# Swapping side chains on a minibinder for PTS subunit IIA

The target was PTS system glucose-like transporter subunit IIA.

Target sequence: MLNFFKKNKSYKLHAVVSGNCINIEKVNDSVFSKRLMGDGVAIIPNSNVVVAPCNGKVTVLTESKHAFGMVSDEGVEILVHIGIDTVNLQGDGFKNEVSQGDNVKKGSPIISFEREKINSQGIDCTIIMVVLNHSEFSEINCMVENEVVAGQDTVIEIMK

Starting minibinder sequence: MTERERVQKALNRVYDFFQKAYITMIMNRLSEDPEDKRRYREAKEALEYLKELAFRLQELLREL

Predicted complex (target, then binder):
């Protein structure tokens, strides 16, 4: 009876932005593509609002507004980085929708960004989500090479 | 412990330091506080070294 459904407990991280979810190895930044920051996915965005991938607490919100960190209710440590080298924009084109320390629900707006303005400057807007504490989990599955909708589609499934 | 296991353990420690330094860098880059500016500079210097070390250990793992 224990194996009737053959399901393990899993934690899910949802798309933080709508767009094309791709393998993190395709990111044009070796820090992320070589997984120095952990396992994860990247999304080439077709929308302008980055949302929470799960229920949890915003633990990091950069002054340049180009990245945020959070811890899920289940203890998954997540960093979301908006674009490549976008710290150099010094917040131009980004707007925080929350404050550091806030509790958020899946799909809650976290950061808005002016995608077209940033793209017009020749800057890559690819959004990267990584699991910082990936070594604490037995398996991390990334669902890539798909079009995804922010806050709705699962892009990372984590097995405890 | 095998040579592969020893190298993997070292690489995991480098990842931990890299992640912490990276977050320190991005949190402090724009701060006007002198202590935060020091943290930023120290983190940025460490990241260049840690990145190179991580890449060397990754390559070594591929050879083992």

Every structure here was computed, and every effect reflects a model's assessment of the predicted interface, with nothing measured.

## Step 1: L30F

Swapping the binder's Leu30 for phenylalanine left predicted affinity essentially unchanged. From its loop, the leucine had rested against the target's Glu63, Ser64 and Gln90. The ring kept Gln90 and exchanged the other two for Val87, apparently an even trade. The starting design remained the parent, the best design so far and the base for the next swap.

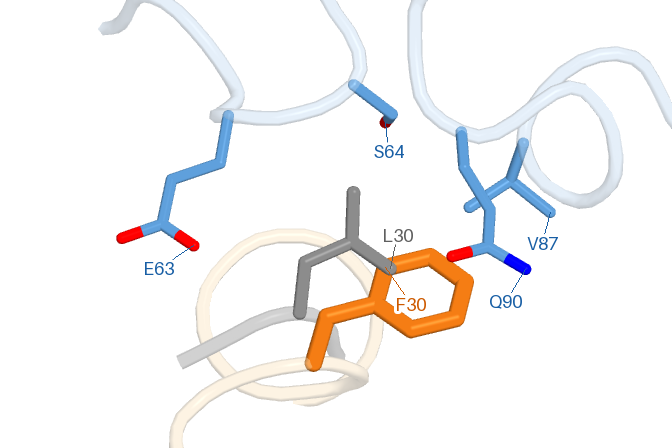
L30F beside target Glu63, Ser64, Val87 and Gln90, with the old side chain in gray, the new one in orange and target residues in blue. Each close-up shows one of several predicted models, with close polar atoms joined by dashes; the discussion ignores those that don't recur across predictions.

## Step 2: L30H+Q58D

Predicted affinity decreased sharply with L30H+Q58D. In the binder's loop, His30 left target Glu63 and Ser64, lay against Val87 and Gln90, and hydrogen-bonded to the Val87 backbone. On helix 2, Asp58 lost the hydrogen bond that Gln58 had made to the backbone of target Lys34, and binder Ala54 came away from target Leu36. Aspartate is shorter than glutamine and lacks its amide donor, which may explain the cost, though the two swaps were not separated.

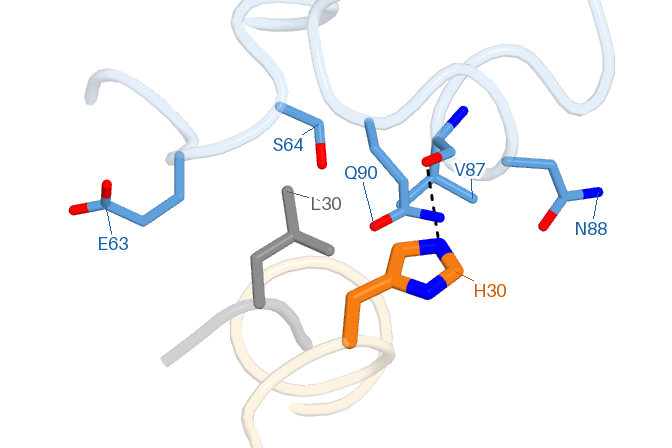
L30H with target Glu63, Ser64, Val87, Asn88 and Gln90.

## Step 3: S31K+K51Y

The pair S31K+K51Y brought a large decrease in predicted affinity. Binder loop position 31 only grazed target Glu63 with either side chain. On helix 2, Tyr51 kept the lysine's contact with target Leu36 and added a hydrogen bond to Ser30, but binder Phe55 lost its packing against target Lys34 and Leu36. The bulky ring may have disturbed its neighbor one helical turn away.

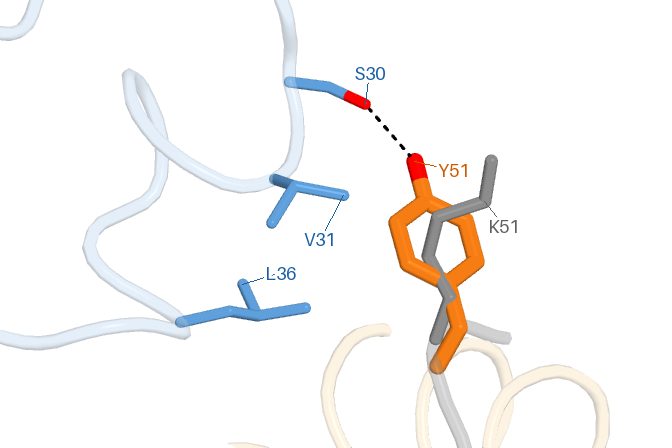
K51Y near target Ser30, Val31 and Leu36.

## Step 4: F18W+I26T

With F18W+I26T, predicted affinity decreased steeply. Both positions lie on binder helix 1, where Phe18 had nestled against target Val31, Leu36 and Met37, and Ile26 against Thr62 and His66. The variant could not be placed reliably, so its contacts are unknown. Tryptophan may have been too large, and threonine offers less nonpolar surface than isoleucine; either could be responsible.

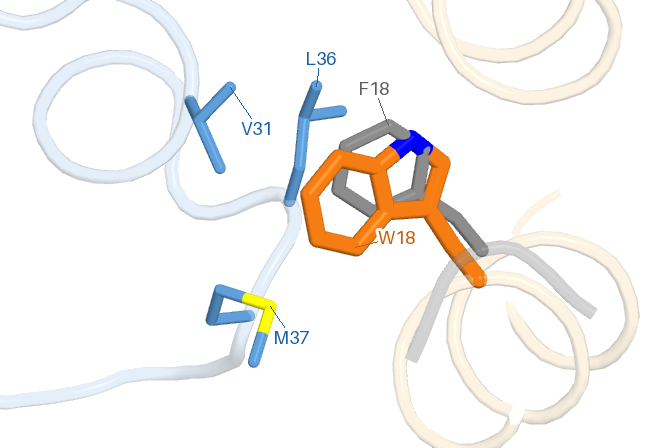
F18W with target Val31, Leu36 and Met37.

## Step 5: F18M+Q19A

Combining F18M+Q19A greatly decreased predicted affinity, and no dependable binding arrangement emerged. In the parent, Gln19 on helix 1 had touched target Met37 and Leu132 and hydrogen-bonded to the backbone of both. An alanine side chain cannot make those bonds, while methionine replaced the rigid ring next door with a flexible chain. The pair plausibly loosened two adjacent anchors at once.

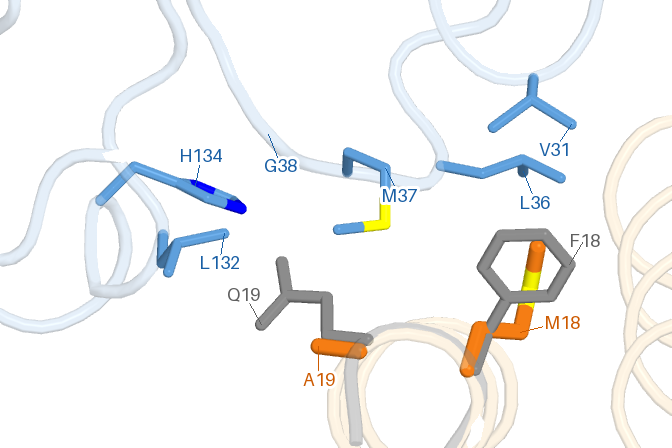
F18M+Q19A laid onto the parent's pose, with target Val31, Leu36, Met37, Gly38, Leu132 and His134.

## Step 6: K51A

K51A decreased predicted affinity. The binder's Lys51 had leaned on target Leu36, which alanine hardly reached, and binder Ala54 lost touch with that leucine too. Lysine has four methylene groups beneath its charge, and these probably served as hydrophobic packing here.

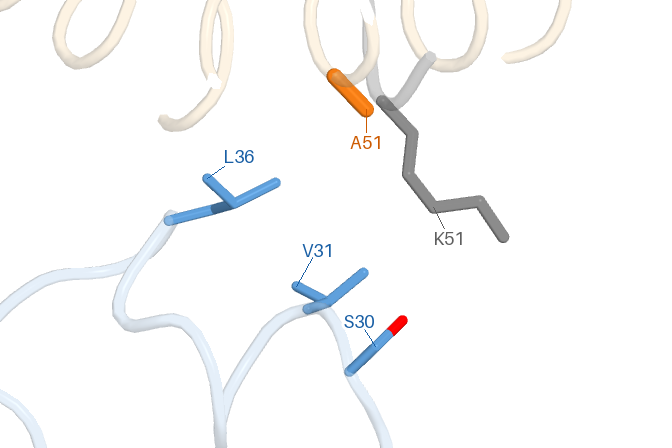
K51A beside target Ser30, Val31 and Leu36.

## Step 7: F18I

A decrease in predicted affinity followed the single swap F18I. Of the phenylalanine's target partners, Val31, Leu36 and Met37, isoleucine held only Leu36. Binder Lys51 picked up target Val31, while binder Ala54 lost Leu36. Being hydrophobic was evidently not enough: this patch seems to need the reach of a flat ring.

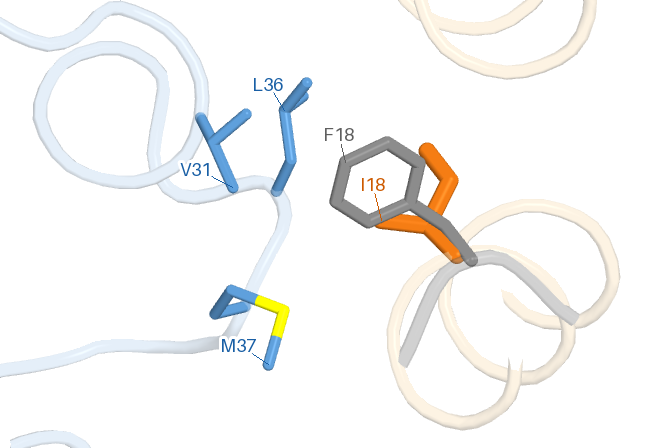
F18I against target Val31, Leu36 and Met37.

## Step 8: D16R+E48A

Predicted affinity increased with D16R+E48A, and this variant became the parent. Neither position 16 on helix 1 nor position 48 on helix 2 made lasting contact with the target, before or after. Elsewhere, binder Gln19 gained a hydrogen bond to the backbone of target Leu36. Removing two acidic groups and adding a basic one may have altered the electrostatics or how the helices settled, but the contacts do not establish a cause, and neither swap can be credited alone.

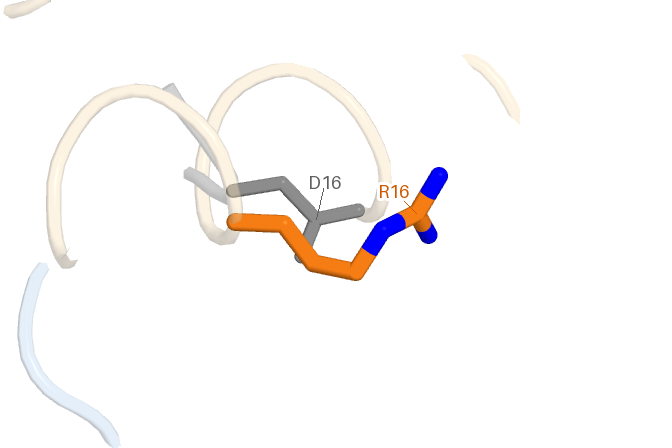
D16R, with no target residue near enough to draw.

## Step 9: I23W+R29L

On the new parent, I23W+R29L decreased predicted affinity. Ile23 on helix 1 had only brushed target Val60 and Leu132, whereas tryptophan pressed against both, plus Gly69 and Leu79. Farther along that helix, Leu29 kept the arginine's contact with target Val87 but lost its hydrogen bond to Asn88. The bond from binder Gln19 to target Leu36 also disappeared. The lost polar contacts may have outweighed the extra packing, or the tryptophan itself may have crowded the interface.

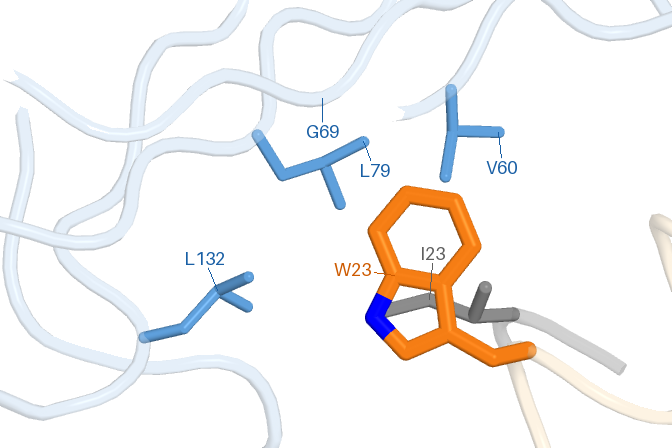
I23W among target Val60, Gly69, Leu79 and Leu132.

## Step 10: I23R+I26Y

I23R+I26Y caused a marked decrease in predicted affinity and left the binder's placement uncertain. In the parent, these helix 1 isoleucines faced the target, with Ile23 skimming Val60 and Leu132 and Ile26 sitting on Thr62. A charge beside nonpolar residues could be costly, as could a large ring in a space suited to isoleucine, but both explanations are conjecture.

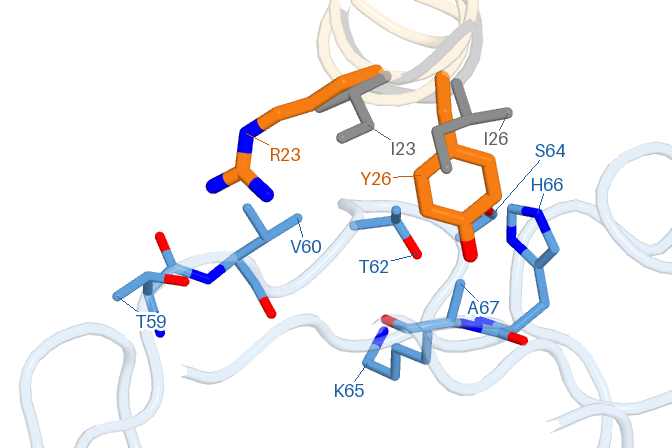
I23R+I26Y laid onto the parent's pose, with target Thr59, Val60, Thr62, Ser64, Lys65, His66 and Ala67.

## Step 11: N12D

Predicted affinity held about steady after N12D, and the swap was not kept. Asparagine and aspartate at this helix 1 position both made only glancing contact with target Ser135. With similar shapes and so little contact, the added charge probably had little to act on.

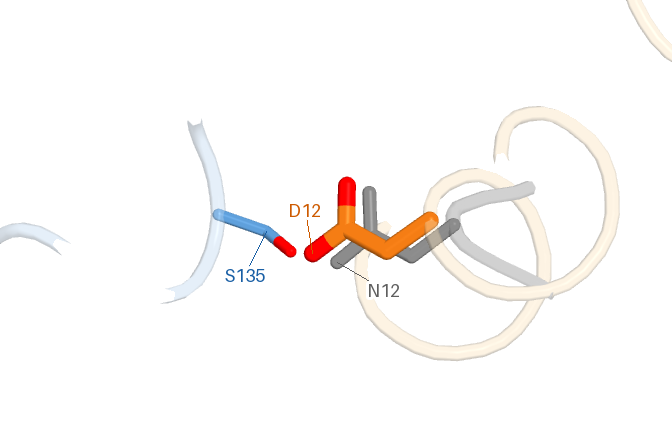
N12D next to target Ser135.

## Step 12: Y22V

The swap Y22V decreased predicted affinity. Tyr22 on helix 1 had spanned target Val31, Phe32 and Met37 and hydrogen-bonded to His81. Valine reached only Met37, and binder Gln19 lost its bond to the target's Leu36 backbone. A long aromatic side chain appears to suit this site, although ring and hydroxyl went together, so their shares are unknown.

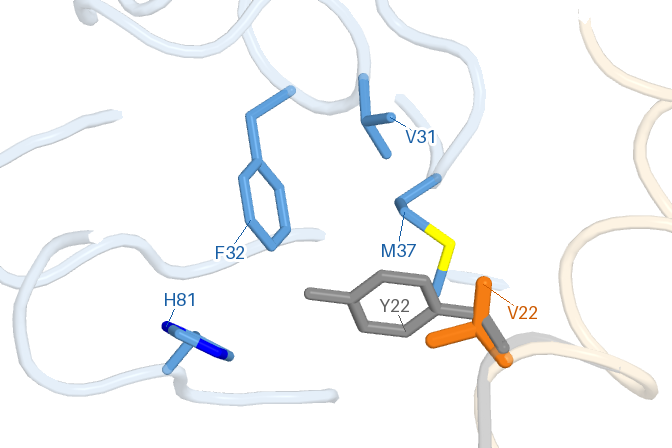
Y22V with target Val31, Phe32, Met37 and His81.

## Step 13: F55L

F55L increased predicted affinity and was carried forward alongside D16R+E48A. On helix 2, Phe55 had touched target Lys34 and Leu36, while leucine touched only Lys34. The hydrogen bond from binder Gln19 to target Leu36 was lost as well, so the contacts do not explain the gain. Perhaps the smaller side chain fitted more easily beside the target.

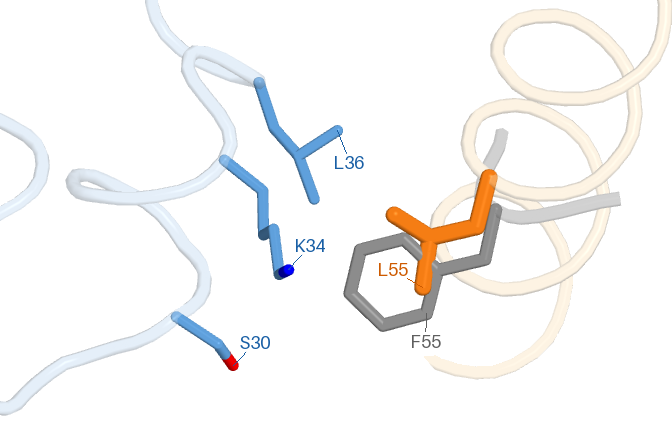
F55L near target Ser30, Lys34 and Leu36.

## Step 14: Q19S+L30D

Against this parent, predicted affinity decreased with Q19S+L30D. Binder Ser19 lost the glutamine's hydrogen bonds to the backbone of target Met37 and Leu132, and only skimmed those residues and Leu36. In the binder's loop, Asp30 lost target Gln90 and scarcely met Glu63 and Ser64. Binder Tyr22 and Ile23 both gained contact with target Leu79, without making up the difference. Serine's short reach and repulsion between Asp30 and the target's Glu63 are both plausible causes.

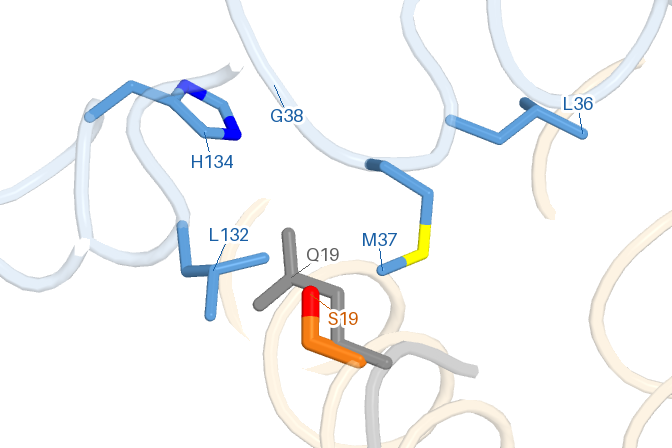
Q19S with target Leu36, Met37, Gly38, Leu132 and His134.

## Step 15: R16D+Q19S

R16D+Q19S produced a large decrease in predicted affinity. The binder shifted on the target, and its Ser19 had no consistent contact in place of the glutamine's hold on target Met37 and Leu132. Position 16, back to its original aspartate, still had no regular partner. Both variants containing Q19S fared worse than the parent, which suggests that glutamine helps position helix 1, though the charge reversal may have contributed here.

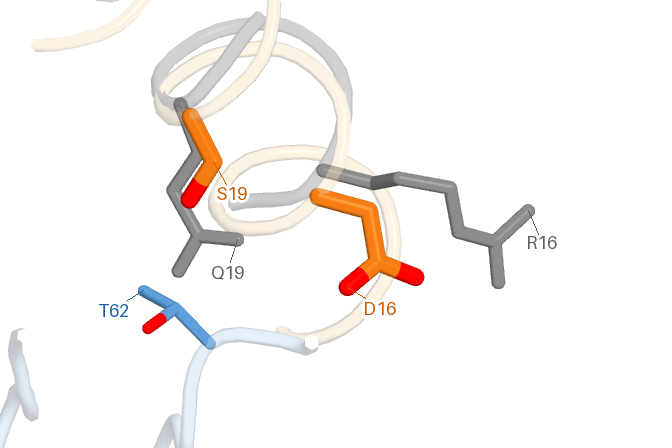
R16D+Q19S with target Thr62, the parent binder laid onto the new pose.

## Step 16: Q58W

Predicted affinity decreased substantially with Q58W alone. Tryptophan on helix 2 gave up the glutamine's hydrogen bond to the backbone of target Lys34 and found no stable contact of its own. The binder's Asn12, Tyr15 and Lys51 also lost their respective links to target Ser135, His134 and Ser30, while binder Ile23 gained target Val60. As aspartate had lost the same backbone bond in step 2, the length and amide of glutamine seem well matched to this spot.

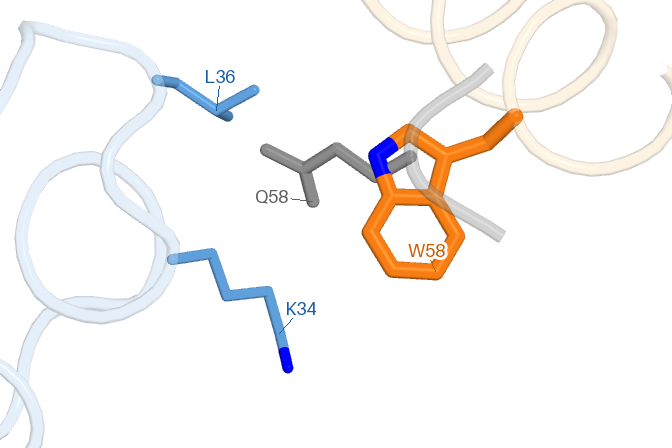
Q58W beside target Lys34 and Leu36.

## Step 17: Y15F

Removing a hydroxyl with Y15F decreased predicted affinity. The helix 1 ring still lay against target Leu36 and His134, and binder Tyr22 regained a hydrogen bond to target His81 that the parent lacked. The contacts leave the preference for tyrosine unexplained.

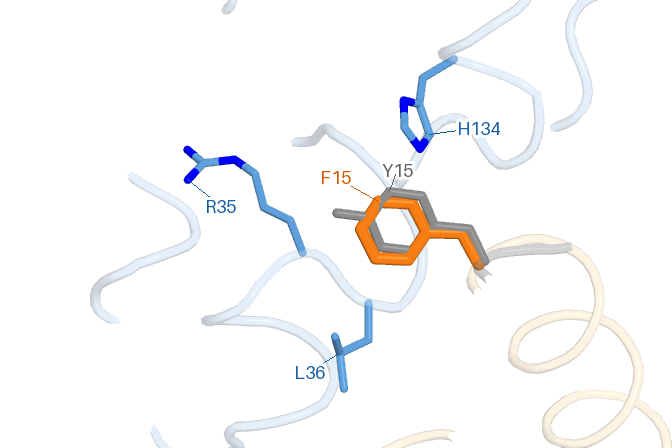
Y15F with target Arg35, Leu36 and His134.

## The best design and what the target wants

The best design was the parent from step 13, carrying D16R+E48A+F55L, with a large increase in predicted affinity over the start.

Final sequence: MTERERVQKALNRVYRFFQKAYITMIMNRLSEDPEDKRRYREAKEALAYLKELALRLQELLREL

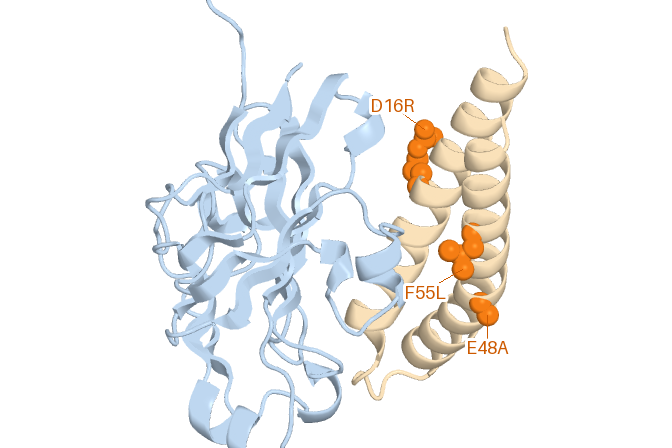
The whole final complex, with the target in pale blue, the binder in pale orange and the side chains that differ from the start as orange spheres.

The predictions favor a binder that covers the target's hydrophobic Val31, Phe32, Leu36 and Met37 with aromatic side chains from helix 1: Tyr15, Phe18 and Tyr22. They also favor two glutamines that reach the target's backbone, Gln19 to Met37 and Leu132, and Gln58 to Lys34. On helix 2, the long Lys51 suited target Leu36 and Ser30, and leucine was preferred to phenylalanine at 55.

Toward the binder's loop, Ile26 and Met27 covered target Thr62, Arg29 bonded to target Asn88, and position 30 accepted leucine or phenylalanine. The evidence for 26 and 29 comes only from paired swaps, and 27 was never varied. Away from the interface, Arg16 and Ala48 were favored as a pair.

The predictions argue against shrinking binder Phe18, Tyr22 or Lys51, removing the Tyr15 hydroxyl, or giving up either glutamine. Added bulk also deserves caution, since every variant that introduced tryptophan or tyrosine had lower predicted affinity, even when the new ring made extra contacts.